# Swap by swap: a minibinder for ribosomal-protein-alanine N-acetyltransferase

The target is a bacterial ribosomal-protein-alanine N-acetyltransferase.

Target sequence: MDKKSFATIRKFKTEDINKILEIEEQAFPKTAYSKQTFLNYGTSLPDTFIVMETGDDIVGYIIFDRGGHIHSTAVKRTYRMKGFGRILFMHAVKCVGEKLWLEVRSKNSGAIAFYKKLGMKITGKIPNYYGKDDALIMEISHKYYH

Starting binder sequence: MADIEIIKVLLRVEDEKGNVKFVTLTIEKTPRLPEPGVKEFIYLQMEYLRDRGFKVEVVEIKR

A model of the two together, with the target as the first chain:
Amino acid sequence: MDKKSFATIRKFKTEDINKILEIEEQAFPKTAYSKQTFLNYGTSLPDTFIVMETGDDIVGYIIFDRGGHIHSTAVKRTYRMKGFGRILFMHAVKCVGEKLWLEVRSKNSGAIAFYKKLGMKITGKIPNYYGKDDALIMEISHKYYH
Amino acid sequence: MADIEIIKVLLRVEDEKGNVKFVTLTIEKTPRLPEPGVKEFIYLQMEYLRDRGFKVEVVEIKR
């Protein structure tokens, strides 16, 4: 079989932690979540802390809750712009029955553009949510994926 | 400058038989996980426990 291998999606497990931290430090070099923060998410959101892998490598992750809040998502640099972020996002869409939303730093134009391509819209702003930087609130209704 | 604040939250967790345990959550407040995120984290952990049949309340928050 010469088919292109696809990344697979599964729940986070503690053994993933070092590879997750590597991705996190690439994506958020000044504000990366710590090991403790990821372990906290693994405990509180075990069914919606999702990891994508290909072979023995971790491609990326998404952390969300059943109420529709996306807490964090990132894709390893070498796997970016290949559709993997969309796959993780669409998994969250399928798991949540209504609305998904997230906060994004207002100056993070790359992430904002990515979420807009996924169909999210800016619906609000929280001044100084990240200290000196504002958060934009972005949302999408589940119905947009039918 | 590292703007990390360690917040320890003491939870009282009671099972269906009335047994009580005290659990400490250690949460790191940072510019990326600011106060609203810390509050949400506490809520998420409490919801996780309540969904599994535990009675849960916050006893103390140390900052």

Every structure and every effect on binding here is a computer prediction, not a measurement.

## 1. E28S

Q: E28, on the binder's second strand, hydrogen-bonds to target S34. Is E28S tolerated without loss of predicted affinity?

A: No, predicted affinity falls sharply, and the starting design remains the running best. The variant cannot be placed reliably on the target. Serine may be too short to reach S34, though without a dependable structure that is only a guess.

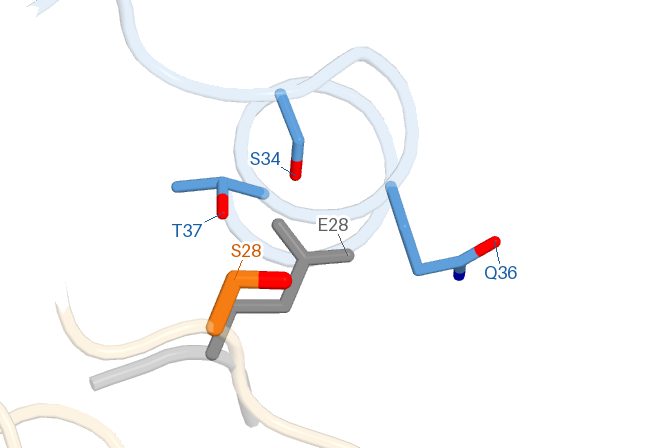
E28S near target S34, Q36 and T37, with the old side chain in gray, the new one in orange and target residues in blue. These views use one predicted model apiece and draw its polar contacts as dashes; the description keeps to bonds found in a majority of the models.

## 2. Q45R

Q: Q45, on the binder's first helix, rests against target S44. True or false: the Q45R variant is predicted to bind less tightly than the running best.

A: False; it is predicted to bind far more tightly, and Q45R is carried forward. The arginine hydrogen-bonds to target S44 and lies against T43. Elsewhere, binder E40 gains packing with target H69, and binder F41 with target T37. Arginine's long stem and hydrogen-donating tip probably suit these small hydroxyl-bearing residues at the end of a target helix.

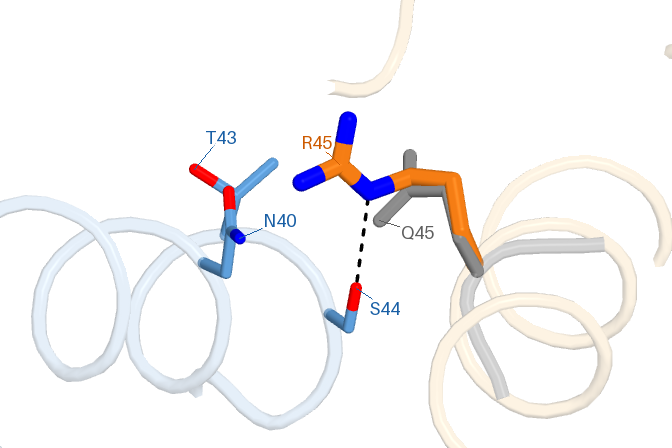
Q45R beside target N40, T43 and S44.

## 3. L33M/P34K

Q: In a binder loop, L33 grazes target Y33 and Y41, while P34 sits against target Y129. Would L33M/P34K help or hurt the modelled interaction?

A: Hurt, and badly. Binder M33 meets target T37 and binder E28 picks up target Q36, but K34 only skims target Y129 and G131. Binder P36 also leaves Y129, binder R32 loses its hydrogen bond to the target's T31 backbone, and binder E40 stops packing against target H69. Losing a rigid proline may loosen the loop, although the methionine could share the blame.

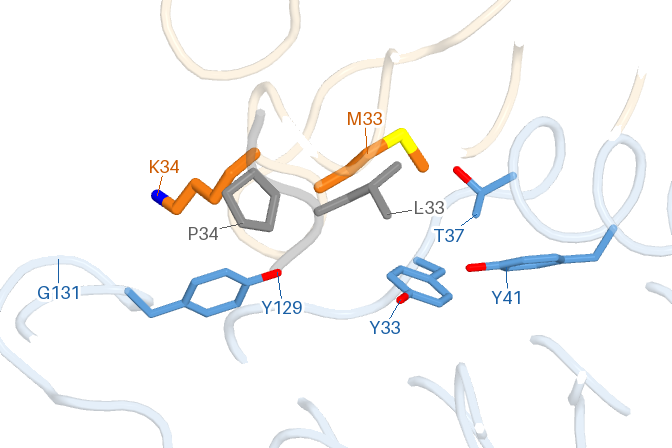
L33M/P34K with target Y33, T37, Y41, Y129 and G131.

## 4. R45Y

Q: Binder R45 touches target T43 and hydrogen-bonds to S44. Can the design take R45Y without losing predicted affinity?

A: No, the predicted loss is large. Tyrosine lies against target T43 and S44 but makes no hydrogen bond, and binder F41 loses touch with target T37. Since glutamine also lacks that bond and also does far worse than arginine, the bond or the positive charge seems to matter more than bulk.

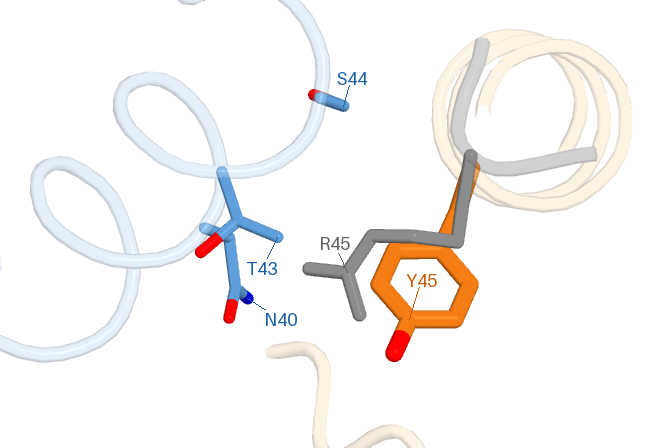
R45Y beside target N40, T43 and S44.

## 5. E40Q/L44Y

Q: On the binder's first helix, E40 hydrogen-bonds to target H69, rests against H69 and H71, and sits near the like-charged D65. Binder L44 contacts target L45 and D65. True or false: E40Q/L44Y weakens predicted binding.

A: True, and by a wide margin. The charge repulsion is gone, Q40 keeps the bond to H69, and Y44 touches target S44, L45 and D65 while hydrogen-bonding to D65. Yet the histidine packing disappears, and target S44 loses both its hydrogen bond with binder R45 and its contact with binder Y48. The larger ring may displace its neighbours, but neither swap is tested alone.

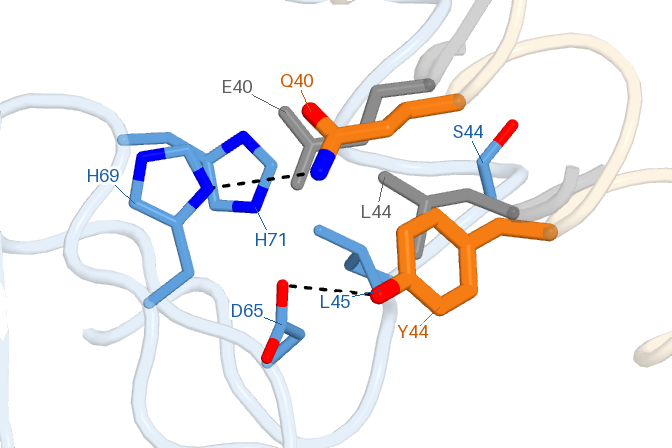
E40Q/L44Y with target S44, L45, D65, H69 and H71.

## 6. R32P

Q: Binder loop residue R32 forms a salt bridge with target E24, nestles against F28, T31 and Y33, and hydrogen-bonds to S72 and the T31 backbone. Would R32P help or hurt predicted binding?

A: Hurt, severely. No trustworthy bound arrangement emerges. Proline has none of arginine's reach, charge or hydrogen-bond donors, and it restricts the backbone, so any of these changes could be responsible.

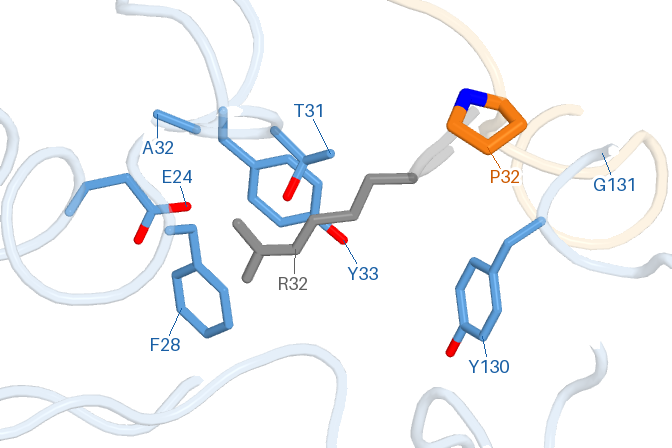
R32P, overlaid on the earlier design's pose, near target E24, F28, T31 and Y33.

## 7. R32T

Q: Threonine puts a small polar side chain where binder R32 reaches target E24 and S72. Is R32T tolerated without loss of computed affinity?

A: No, computed affinity drops steeply, and the binder's placement is again uncertain. Threonine restricts the backbone less than proline does, so the missing arginine side chain is the likelier explanation for both results.

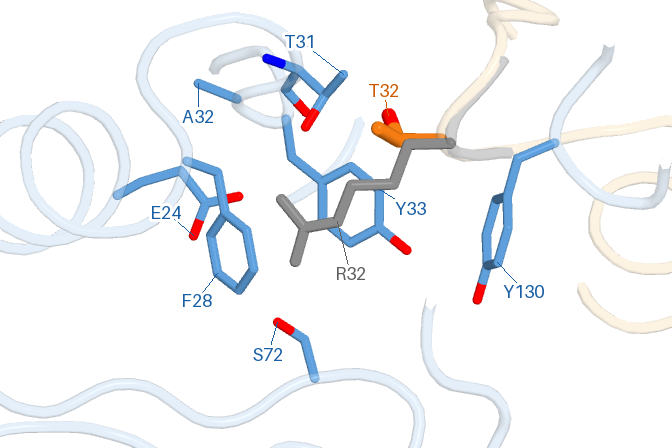
R32T, overlaid on the earlier design's pose, near target E24, F28, Y33 and S72.

## 8. R32L/P36M

Q: Besides its polar contacts, binder R32 lies against target F28 and Y33. P36, on the binder's first helix, touches target Y129. True or false: R32L/P36M is expected to bind less tightly than the running best.

A: True, its expected binding is far weaker, with no reliable complex to inspect. Leucine could in principle pack against aromatic rings, but it cannot replace a salt bridge. That fits the other swaps at position 32, although P36M may contribute.

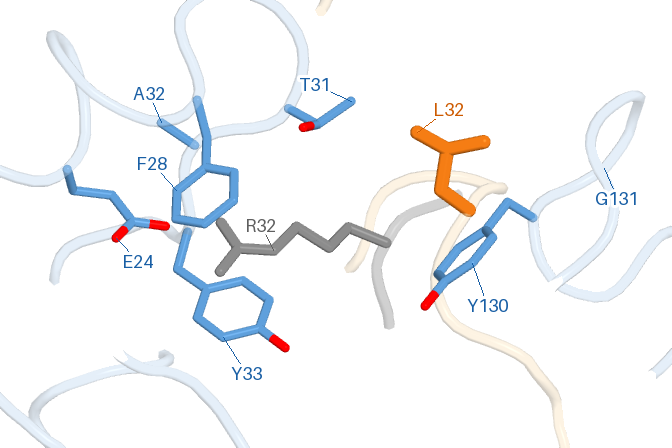
R32L, overlaid on the earlier design's pose, near target E24, F28, T31 and Y33.

## 9. P31E/F41M

Q: Binder loop residue P31 brushes target Y129 and Y130, while F41, on the binder's first helix, contacts target T37, N40 and Y41. Would P31E/F41M help or hurt the predicted interaction?

A: Help. Both swaps join Q45R in the running best. E31 forms a salt bridge with target R105 and leans on Y130, despite the target's negative D133 nearby. M41 keeps target N40 and Y41 but gives up T37. The new charge pair is a plausible source of the gain, but the swaps arrive together, so neither can claim it.

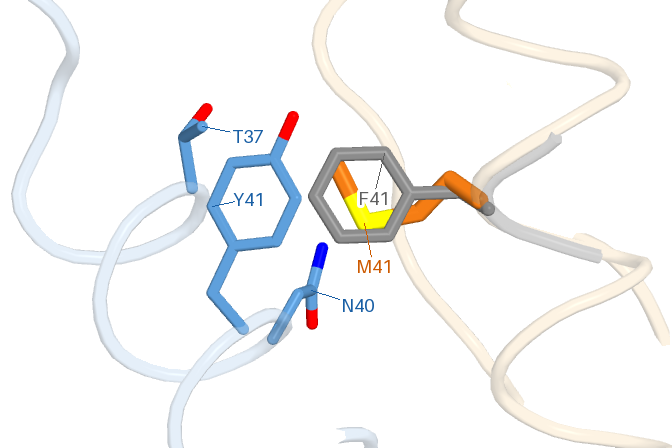
F41M beside target T37, N40 and Y41.

## 10. A2N

Q: A2, in a loop at the binder's N-terminus, has no lasting contact with the target. Does predicted affinity survive A2N?

A: Yes, predicted affinity is about unchanged, and the swap is not kept. Asparagine just grazes target K30, probably too lightly to matter.

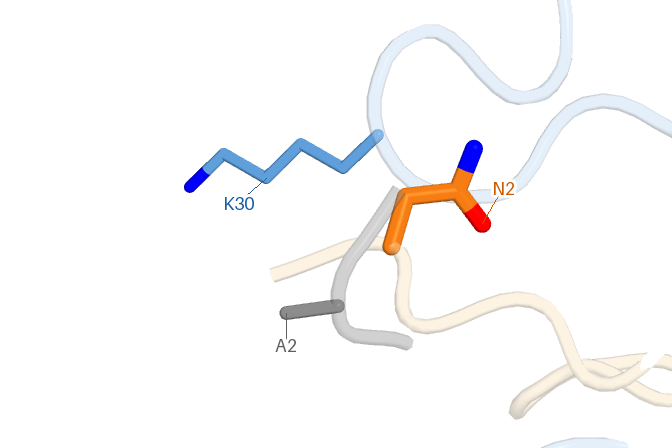
A2N near target K30, with the old binder overlaid on the new pose.

## 11. L33F

Q: Binder L33 makes only glancing contact with target Y33 and Y41. True or false: the L33F variant has weaker modelled binding than the running best.

A: False; modelled binding is roughly equal, and leucine stays. Phenylalanine settles against target Y33, T37 and Y41, as a larger aromatic side chain might. The contacts do not explain why this extra packing brings no gain.

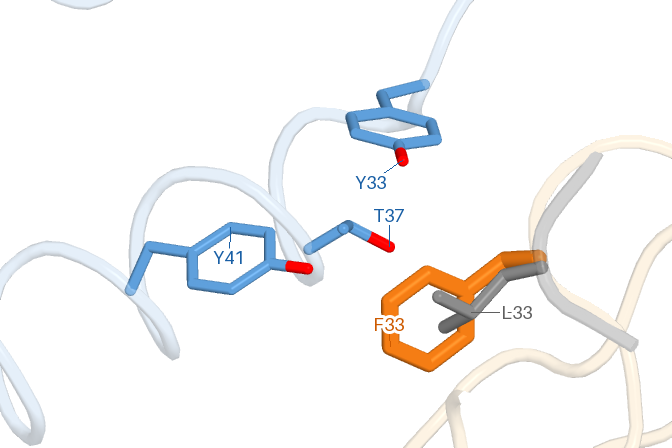
L33F beside target Y33, T37 and Y41.

## 12. F22Y

Q: F22, on the binder's second strand, has no consistent partner on the target. Would F22Y help or hurt predicted binding?

A: Neither, really, so the running best is unchanged. Tyrosine finds no steady partner either, and its added hydroxyl presumably lies too far from the target to count.

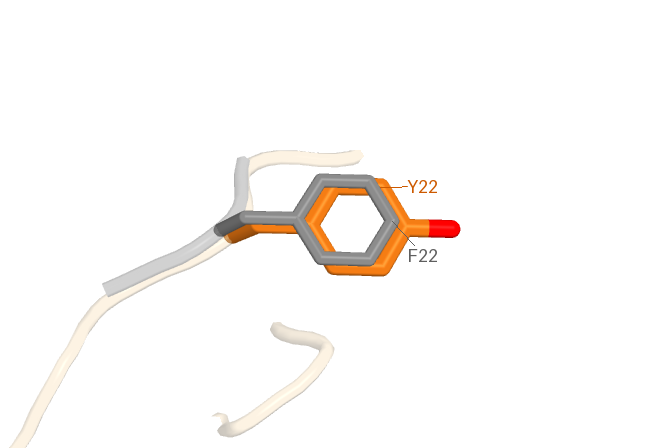
F22Y, with no target residue close enough to be drawn.

## 13. E28T/R32Y

Q: Binder E28 hydrogen-bonds to target S34. In the running best, binder R32 pairs with target E24, bonds to S72 and touches F28, T31 and Y33. Is E28T/R32Y tolerated without loss of predicted affinity?

A: No, predicted affinity is much lower, and the binder finds no convincing position. Threonine is shorter than glutamate, and tyrosine offers size without arginine's charge. Both positions have already been sensitive to single swaps, so either change might be enough.

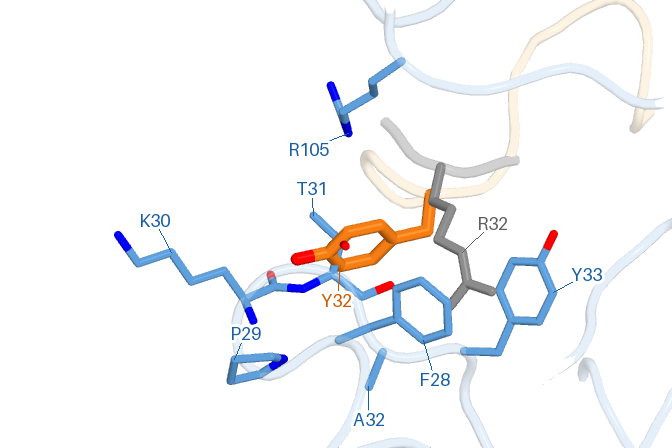
R32Y, overlaid on the earlier design's pose, near target F28, T31, Y33 and R105.

## 14. E31P/R45Q

Q: Binder E31 engages target R105 and Y130, and binder R45 engages target T43 and S44. True or false: E31P/R45Q, which restores both starting residues, is predicted to bind less tightly than the running best.

A: True, predicted binding is weaker. P31 loses the salt bridge and scarcely reaches Y130, while Q45 touches S44 without a hydrogen bond. The loss agrees with the earlier results at position 45, so it does not reveal how much E31 contributes by itself.

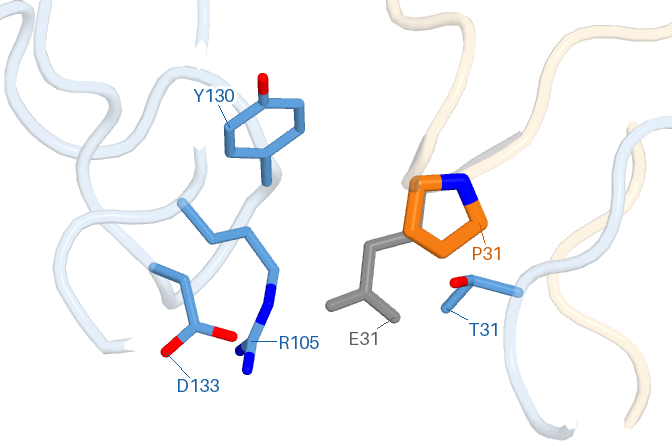
E31P with target T31, R105, Y130 and D133.

## 15. R32T

Q: Binder R32 still pairs with target E24, and its neighbour E31 now has a salt bridge of its own. Would R32T help or hurt the computed interaction in this setting?

A: Hurt, heavily, and once more the complex cannot be modelled with confidence. The neighbouring salt bridge apparently cannot stand in for the arginine's contacts.

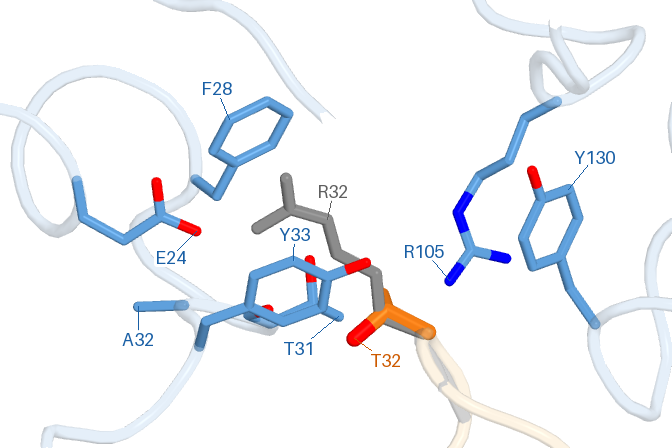
R32T, overlaid on the earlier design's pose, near target E24, F28, Y33 and R105.

## 16. M41L

Q: Binder M41 rests against target N40 and Y41. Is M41L tolerated without loss of expected affinity?

A: Yes, expected affinity is about the same, and methionine is retained. Leucine keeps the contact with target Y41 and drops N40. Phenylalanine, methionine and leucine all reach that tyrosine, which suggests that hydrophobic contact with it matters more than exact shape.

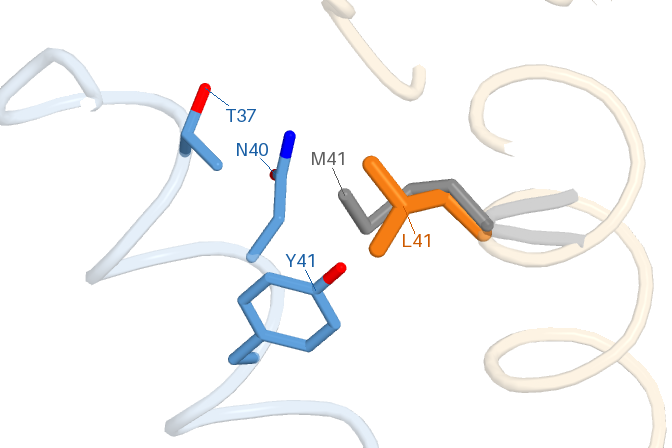
M41L beside target T37, N40 and Y41.

## What this target wants from a binder

The overall best design is P31E/F41M/Q45R, from variant 9. It is predicted to bind far better than the starting design, and its interface is modelled with confidence.

Final binder sequence: MADIEIIKVLLRVEDEKGNVKFVTLTIEKTERLPEPGVKEMIYLRMEYLRDRGFKVEVVEIKR

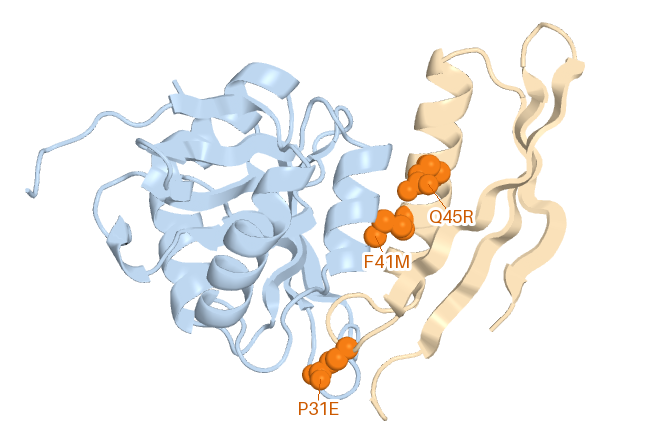
The whole final complex, with the target in pale blue, the binder in pale orange and the side chains changed by P31E/F41M/Q45R as orange spheres.

The predictions most clearly favor arginine at binder positions 32 and 45. R32 combines a salt bridge to target E24, a hydrogen bond to S72 and packing against F28, T31 and Y33. R45 lies along target T43 and hydrogen-bonds to S44. Glutamate is also favored over serine at binder position 28, where it reaches target S34.

Binder E31, facing target R105, and binder M41, against target Y41, are favored as a pair, with leucine doing about as well at 41. Combined swaps also argue for keeping binder P34 and P36 against target Y129, binder E40 against target H69 and H71, and binder L44 against target L45, though their separate roles are unresolved.

Other contacts in the final model are untested: a backbone hydrogen bond from binder T26 to target N40, binder Y48 against target S44 and P46, and a salt bridge from binder D51 to target R66.

The predictions argue against replacing either arginine with a neutral residue, shortening E28, or adding a contact at the cost of its neighbours' contacts. The swaps tried singly at binder positions 2, 22 and 33 make little predicted difference, even where they add packing.